Fitting a nanobody to a clostridial poly(A) polymerase

This site on a poly(A) polymerase from Clostridia poses a mixed chemical problem. A helix bearing leucine, isoleucine and tyrosine lies beside strands and loops rich in polar and charged groups. A binder has to cover the oily side chains while compensating the polar ones for any water it displaces.

The target sequence, possibly one domain of the protein: MKLKKDANLPDFLRTVAQCKDDVYFKTTQGDVLNLKSELSKYIFLAAAASPMDSFLPLGYIECTGKEDEELLNEYICQM

The starting nanobody (VHH): QVQLVESGGGLVQAGGSLRLSCAASGRTSSISIFGWFRQAPGKERESVAAIDTRLGITHYADSVKGRFTISRDNSKNTVYLQMNSLKPEDTAVYYCAADDPYRRRVNGEPDYWGQGTQVTVSS

Predicted starting complex, target first:
Amino acid sequence: MKLKKDANLPDFLRTVAQCKDDVYFKTTQGDVLNLKSELSKYIFLAAAASPMDSFLPLGYIECTGKEDEELLNEYICQM
Amino acid sequence: QVQLVESGGGLVQAGGSLRLSCAASGRTSSISIFGWFRQAPGKERESVAAIDTRLGITHYADSVKGRFTISRDNSKNTVYLQMNSLKPEDTAVYYCAADDPYRRRVNGEPDYWGQGTQVTVSS
């Protein structure tokens, strides 16, 4: 699942916190952030805000729970 | 298993500086995300700073931006918090924490915590 380019990232992360299961952001370069973790979400926001290097476009959201996918749907684009 | 041991806390005058250290040991090969939290008396624990040591990405709480710097020493498995321009409001127990990205979470807490080190800033 790919995040929309214009997604409100703080709102997205607040919605992730309401999810029942883990929600990951992964990149093809091997980065793994569990967005349910307080530390990882701060790194995610910092990476998205500043540079750069297309961190968000190179990554994707991986839900582990079916109900959580529905909760996050408004932040996801079809590609 | 990962162990985190903080050091460098103490008593310092307002305007002063301290450097906290967090030494990581054990199975640290998958651990790249570290942070500092603090808890003042009667308050909830709060995030202070975070670092992804693989990517070099850092994050700071607004209350400490420009005064605190999180870093990793390439000489090994040690994360630092340089605290400058200290204020009485910075008085707290400071905890180092780390994430294991593959560990299942229920509540968002970091996977590993240190024992904490007291920082007291006198006016």

Every structure and binding verdict here comes from computation, not experiment. Residues are numbered sequentially along each chain, without an antibody scheme. In each round, a script makes changes to the baseline, the best design so far.

Q: Round 1 makes H59R and R104Y. The binder's H59 in CDR2 rests on target Y42, and its R104 in CDR3 forms a salt bridge with target D21. Is the predicted binding stronger or weaker?

A: Weaker. The variant cannot be placed reliably on the target, so contacts offer no explanation. The starting design remains the baseline.

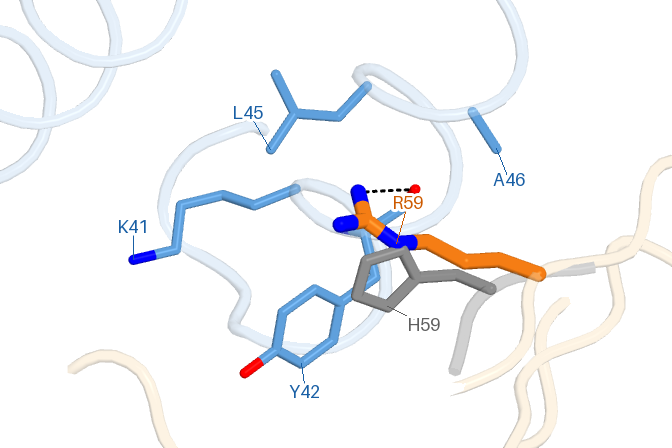
H59R near target Y42 and A46, with the old side chain gray, the new one orange and target residues blue. Only one of the repeated predictions is pictured each time, with dashes for its possible hydrogen bonds; the text counts only contacts that most of the models share.

Q: Round 2 pairs L55R with R104S. The CDR2 leucine grazes target D31 and F55, while R104 pairs with target D21. Could this cost the binder some grip?

A: No, the predicted grip tightens, and both changes carry forward. R55 makes a salt bridge to target D31, hydrogen bonds to Q29 and lies against F55. S104 hydrogen bonds to target D22. Arginine plausibly suits this spot by offering a charged tip on a greasy stem, though either change could be responsible.

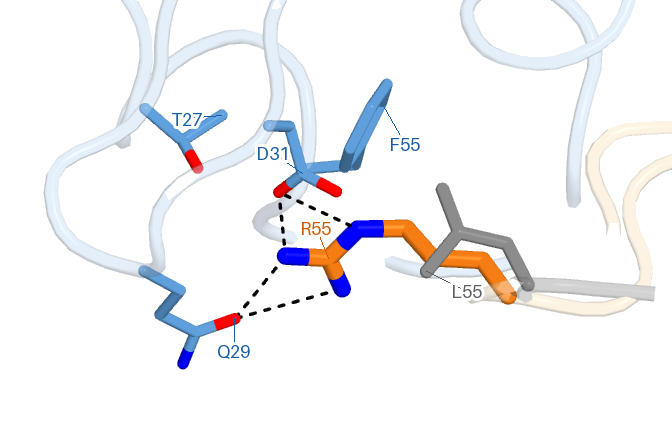
L55R beside target Q29, D31 and F55.

Q: Round 3 combines I33Y, F34M, A97F and R105Y. In CDR1, I33 touches target L33, L39 and I43. Binder F34 and A97 skim target L39. In CDR3, R105 lies along target N34, K36 and S37, its backbone bonded to D22. Is this an improvement or a regression?

A: A large predicted regression, with no dependable structure to show which change is at fault.

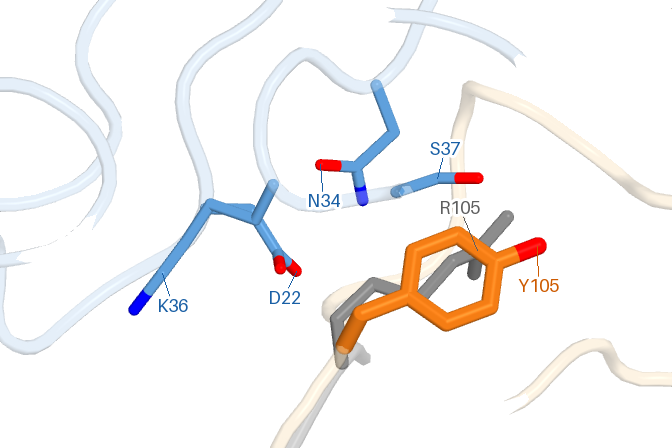
R105Y, laid onto the earlier design's pose, near target D22, N34, K36 and S37.

Q: Round 4 tries I33V and D99E. I33 sits against target L33, L39 and I43, while D99 in CDR3 touches target L39 and hydrogen bonds to S37 and S40. Stronger binder or weaker?

A: Neither; predicted binding is equivalent, and the baseline stays. The longer E99 reaches the backbone of target L39 and S40, but the smaller V33 retains only L39. Gain and loss may cancel.

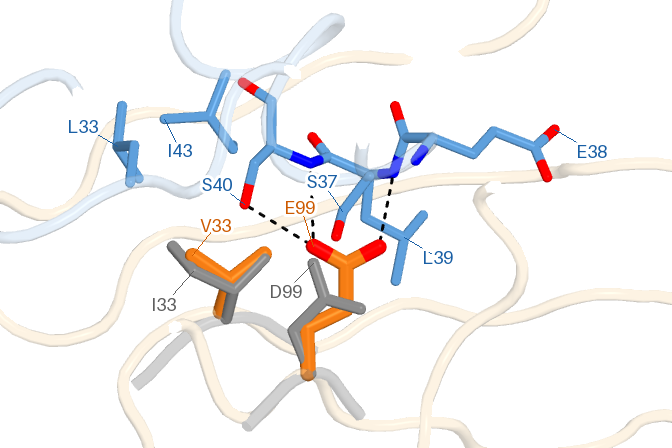
D99E and I33V around target S37, L39, S40 and I43.

Q: Round 5 brings G35W, R54N and G108Y. Binder G35 brushes target L39, R54 binds target D31 and the Q29 backbone, and G108 bonds backbone to backbone with target E38. Could the grip suffer?

A: Yes, the predicted grip loosens greatly. No trustworthy arrangement emerges, so crowding by rings in place of glycines is only a guess.

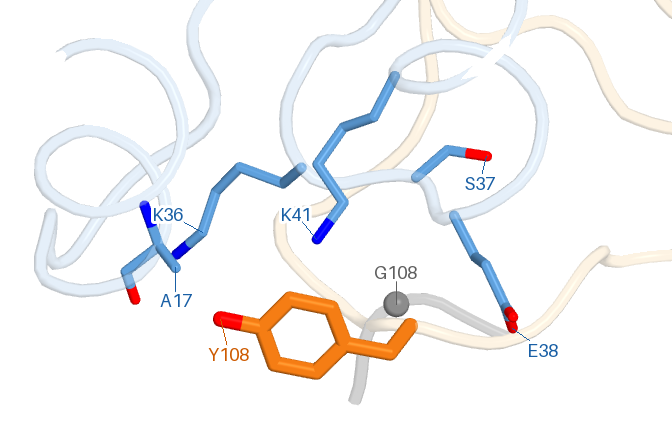
G108Y, laid onto the earlier design's pose, near target S37, E38 and K41.

Q: Round 6 makes H59L and P101D, at residues resting on target Y42 and V32 respectively. For binding, improvement or regression?

A: A large predicted regression. A carboxylate may be unwelcome against the target's valine, but the modelled complex is too uncertain to tell.

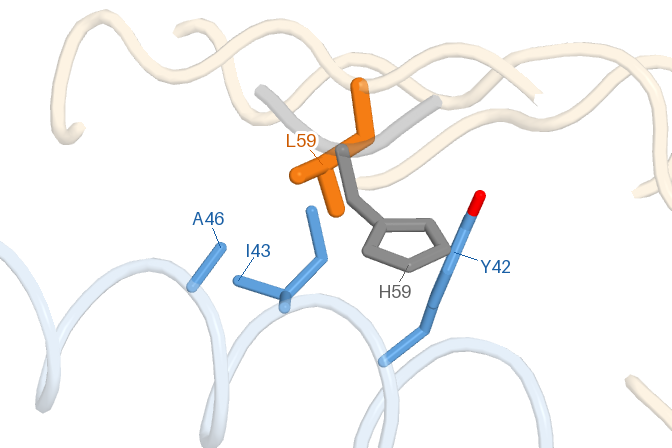
H59L beside target Y42, I43 and A46.

Q: Round 7 tries G35V, A97K and R105Q. Binder G35 and A97 just reach target L39, and R105 meets target D22, N34, K36 and S37. Which describes the variant, stronger or weaker?

A: Far weaker, by prediction. It finds no convincing position on the target, leaving the cause open.

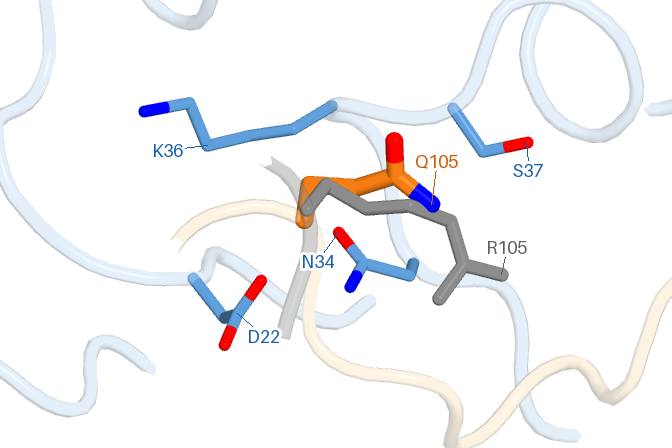
R105Q near target D22, N34, K36 and S37.

Q: Round 8 combines F34S, R54N, A97I and Y102M. Binder F34 and A97 graze target L39, R54 engages target Q29 and D31, and Y102 in CDR3 covers target V32. Could this cost some grip?

A: Yes, the modelled grip loosens. I97 presses on target L39, but S34 has no lasting contact and M102 only skims target Y24 and V32. N54 hydrogen bonds to target D31 without a salt bridge. Losing charge pairing and aromatic packing may both matter.

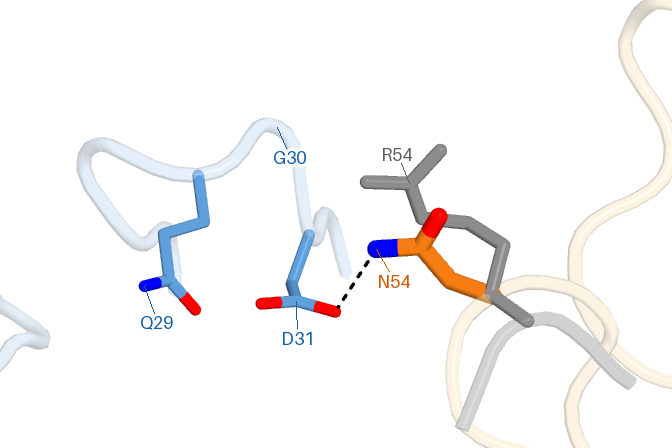
R54N beside target Q29, G30 and D31.

Q: Round 9 makes H59Y, Y102W and R105F. H59 touches target Y42, Y102 touches target V32, and R105 meets target D22, N34, K36 and S37. Improvement or regression?

A: Neither; it is predicted to perform on par and is not kept. Y59 stays on target Y42, W102 spans target Y24, K26 and V32, and F105 preserves arginine's packing without the backbone bond. These positions appear to tolerate aromatic rings.

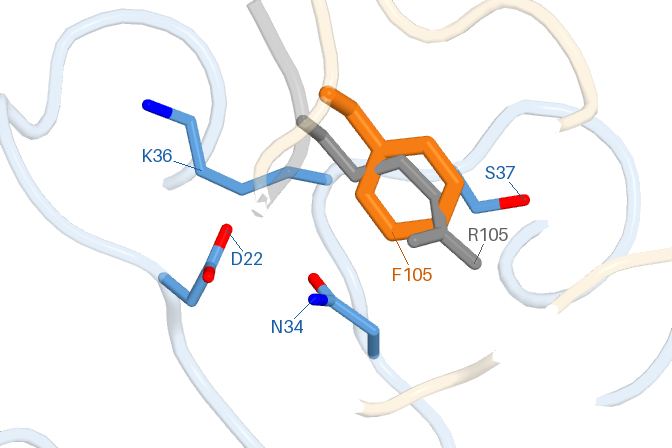
R105F near target N34, K36 and S37.

Q: Round 10 pairs A97Y with Y102V in CDR3, where the alanine lightly meets target L39 and the tyrosine leans on target V32. Stronger binder or weaker?

A: A much weaker one, as computed. Y97 contacts target L39, but binder D99 and P110 lose it, and G108 loses its bond to target E38. V102 makes no steady contact. The new ring may wedge CDR3 away from the helix.

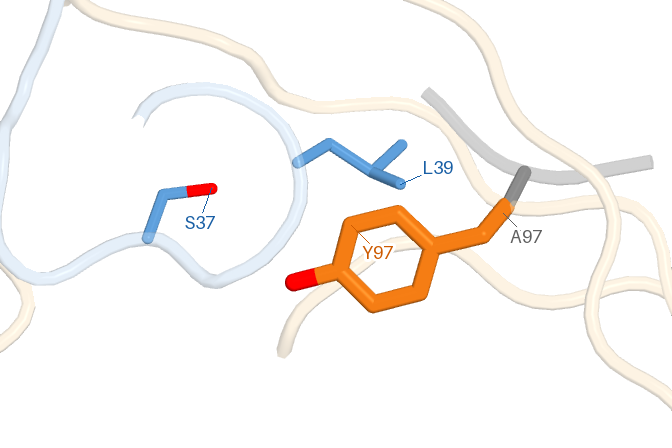
A97Y beside target S37 and L39.

Q: Round 11 combines I33V, D52Y and D99E. D52 in CDR2 touches target I43 and sits near the like charge of target D31. I33 contacts target L33, L39 and I43, and D99 contacts target S37, L39 and S40. Could the grip slip?

A: No, the predicted grip tightens, and all three join the baseline. Y52 hydrogen bonds to target D31 and nestles against L33, I43 and F55, while E99 again reaches the helix backbone. The other two changes were neutral in round 4, which points to D52Y. It probably relieves repulsion while covering an oily patch.

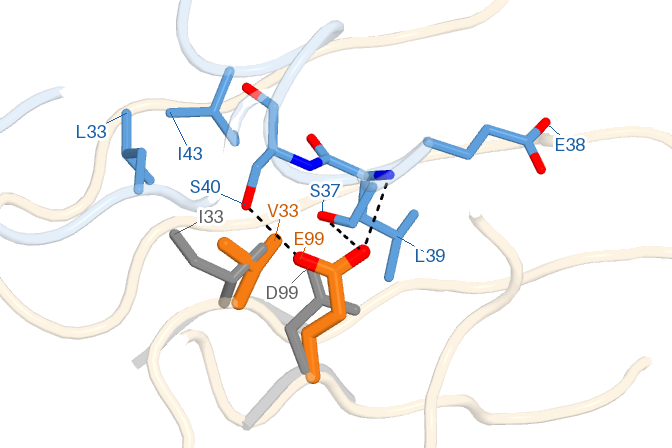
D99E and I33V among target L33, S37, L39, S40 and I43.

Q: Round 12 makes R54V and A97I. R54 runs along target Q29, G30 and D31, and A97 grazes target L39. Is binding improved, or does it regress?

A: It is predicted to regress. V54 still touches target G30 and D31 but supplies neither salt bridge nor hydrogen bond. I97 gains target L39 as binder P110 loses it. Lost charge, crowding or both could be responsible.

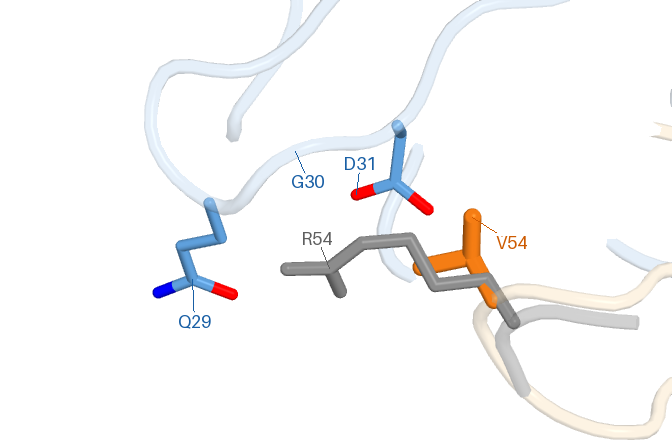
R54V beside target Q29, G30 and D31.

Q: Round 13 applies Y52D and R55L, restoring the starting residues. Y52 and R55 both bind target D31 and lean on target F55. Stronger or weaker?

A: Far weaker in the prediction. D52 keeps only target I43, and L55 touches target D31 and F55 without polar bonds. This supports the idea that the target's aspartate favors positive charge and hydrogen bond donors nearby.

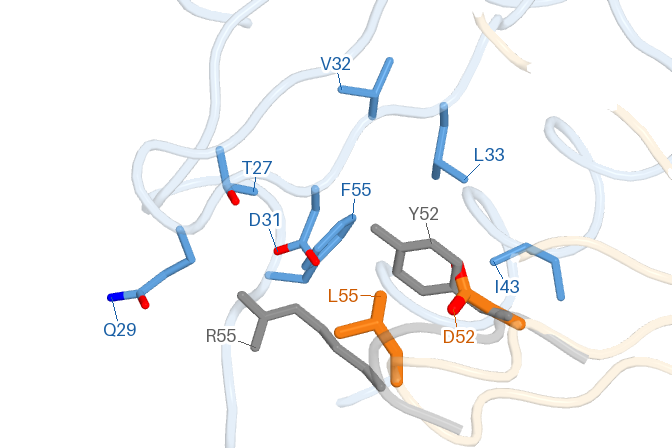
Y52D and R55L around target Q29, D31, I43 and F55.

Q: Round 14 tries H59I and A97L. The histidine rests on target Y42, and the alanine skims target L39. Could these cost any grip?

A: Yes, the computed grip loosens. I59 reaches target Y42 and I43, but L97 gains nothing, and binder G108 and P110 let go of target E38 and L39. As in round 10, bulk at 97 may displace the end of CDR3.

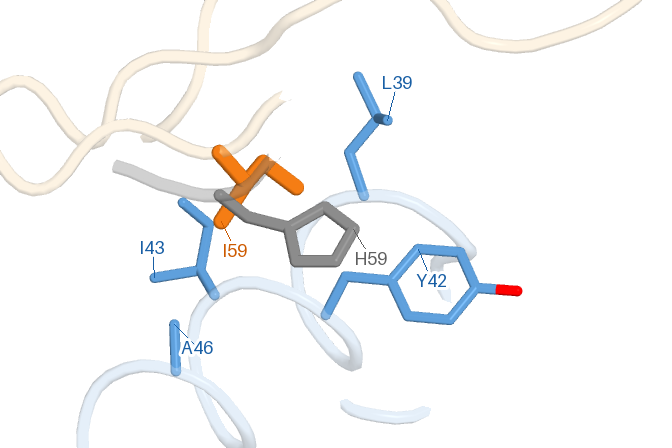
H59I near target Y42, I43 and A46.

Q: Round 15 brings S32N, T53L, R105S and N107S. S32 in CDR1 brushes target V32, R105 now touches only target S37, and binder T53 and N107 have no stable partners across the interface. Improvement or regression?

A: A predicted improvement, and all four carry forward. N32 hydrogen bonds to the backbone of target V32, while the other new residues make no lasting contact. Binder A50 gains target L39 and the P101 backbone bonds to target Y24, though E99 loses its bond to target S37. Asparagine's longer reach is a plausible cause, but is not isolated.

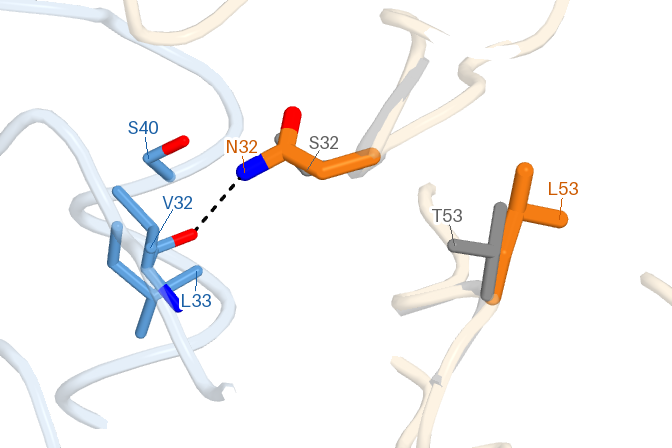
S32N and T53L with target V32, L33 and S40.

Q: Round 16 makes E99L and S105T. E99 hydrogen bonds to target S40 and the backbone of L39 and S40, while S105 has no steady contact. Stronger binder or weaker?

A: A weaker one, as modelled. T105 picks up target D22 and K36, but L99 merely touches target L39. Backbone NH groups at the start of a helix welcome a carboxylate, which likely makes leucine a poor substitute.

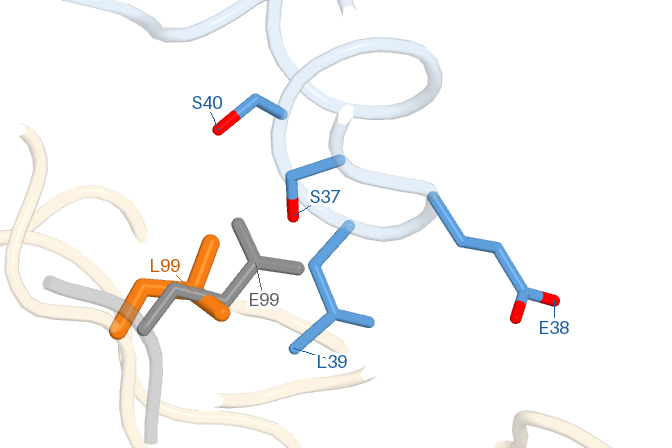
E99L beside target S37, E38, L39 and S40.

Q: Round 17 combines I51T, Y52F, R55K and S105E. Binder I51 grazes target I43, Y52 and R55 both engage target D31 and F55, and S105 lacks a steady partner. Could the grip weaken?

A: Yes, it is predicted to loosen. K55 reproduces arginine's contacts, and T51 and E105 add none. F52 packs as tyrosine did but cannot hydrogen bond to target D31. The missing hydroxyl is one suspect, and binder P101 also loses its bond to target Y24.

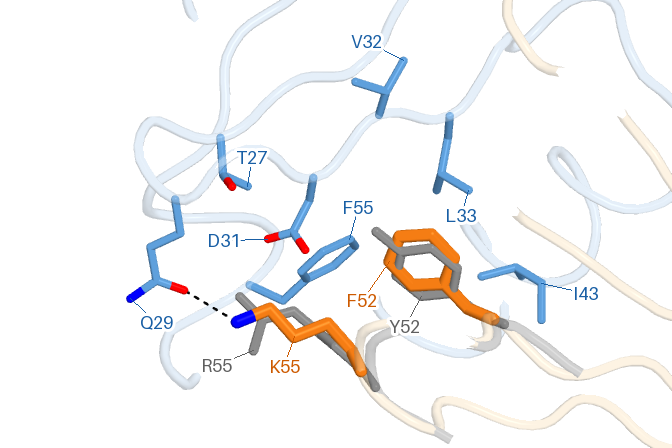
Y52F and R55K around target Q29, D31, L33 and F55.

Q: Round 18 pairs H59I with E99L. H59 lies against target Y42, and E99 binds the helix start at target L39 and S40. Improvement or regression?

A: A predicted regression. I59 adds target I43 and binder S105 finds new contacts, but L99 hardly reaches the helix. Glutamate's lost hydrogen bonds are again a likely cause, although H59I may contribute.

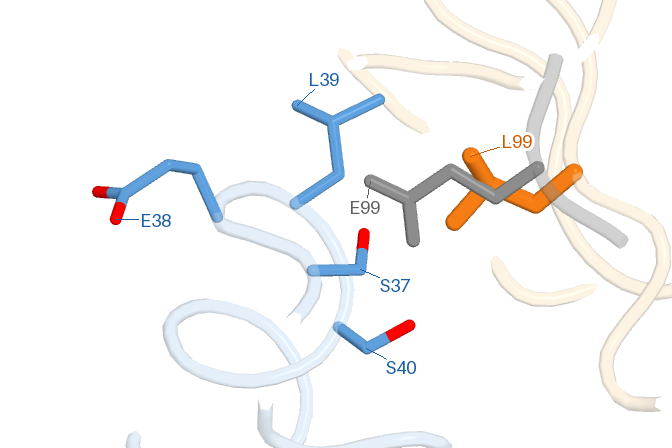
E99L near target S37, L39 and S40.

Q: Round 19 tries F34I, Y52W and S105Y. Binder F34 skims target L39, Y52 bonds to target D31 amid L33, I43 and F55, and S105 has no lasting contact. Stronger or weaker?

A: Weaker, by prediction. I34 still skims target L39, and Y105 reaches target K36. W52 covers the same patch without the hydrogen bond to target D31, echoing round 17 and suggesting that a ring alone does less than tyrosine.

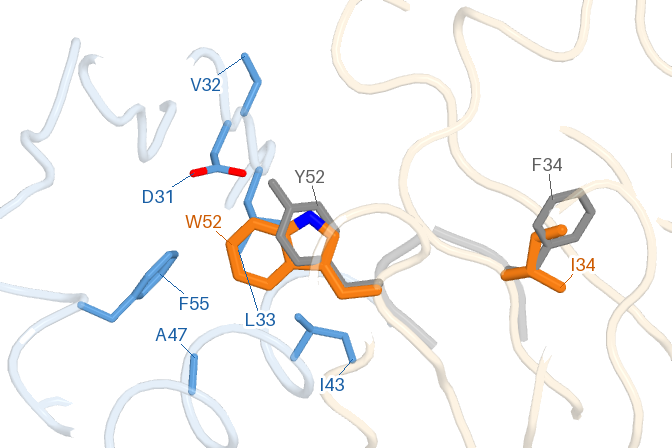
Y52W and F34I with target D31, L33, I43 and F55.

The best design is the baseline from round 15, carrying S32N, I33V, D52Y, T53L, L55R, D99E, R104S, R105S and N107S. It is predicted to bind far better than the start, with a confidently modelled interface.

Its sequence: QVQLVESGGGLVQAGGSLRLSCAASGRTSSINVFGWFRQAPGKERESVAAIYLRRGITHYADSVKGRFTISRDNSKNTVYLQMNSLKPEDTAVYYCAAEDPYRSSVSGEPDYWGQGTQVTVSS

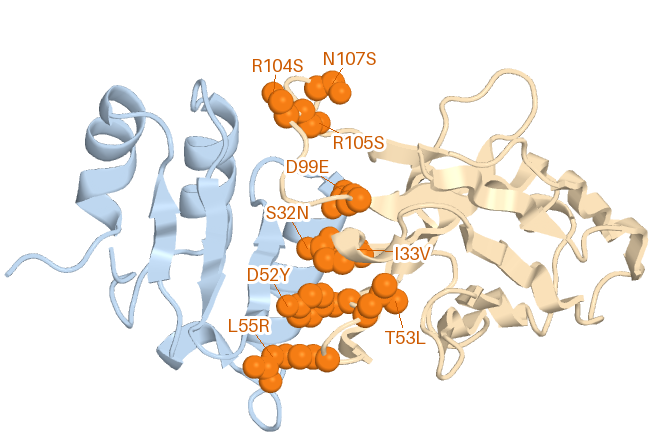
The whole final complex, with the target pale blue, the binder pale orange and side chains that differ from the start as orange spheres.

Since changes always came in groups, the lessons for single positions are inferences. Around target D31, the predictions favor positive charge and hydrogen bond donors from CDR2: arginines at 54 and 55, and at 52 a tyrosine, whose hydroxyl meets the acid while its ring covers target L33, I43 and F55. At binder position 99 they favor a carboxylate facing the start of the helix.

The helix's oily face is covered by binder V33, F37, A50, I57 and P110, with a ring at 59 against target Y42 and the G108 backbone bonded to target E38. Along the strands, the favored design bonds N32 to the target backbone and lays P101 and an aromatic 102 over target V32. Binder positions 104 and 105 can do without arginine.

The predictions disfavor an acid next to target D31, uncharged replacements at 54 and 55, and leucine at 99. Every variant that enlarged binder G35, A97 or G108 also fared worse, so the predictions favor keeping these small where the nanobody closes around target E38 and L39.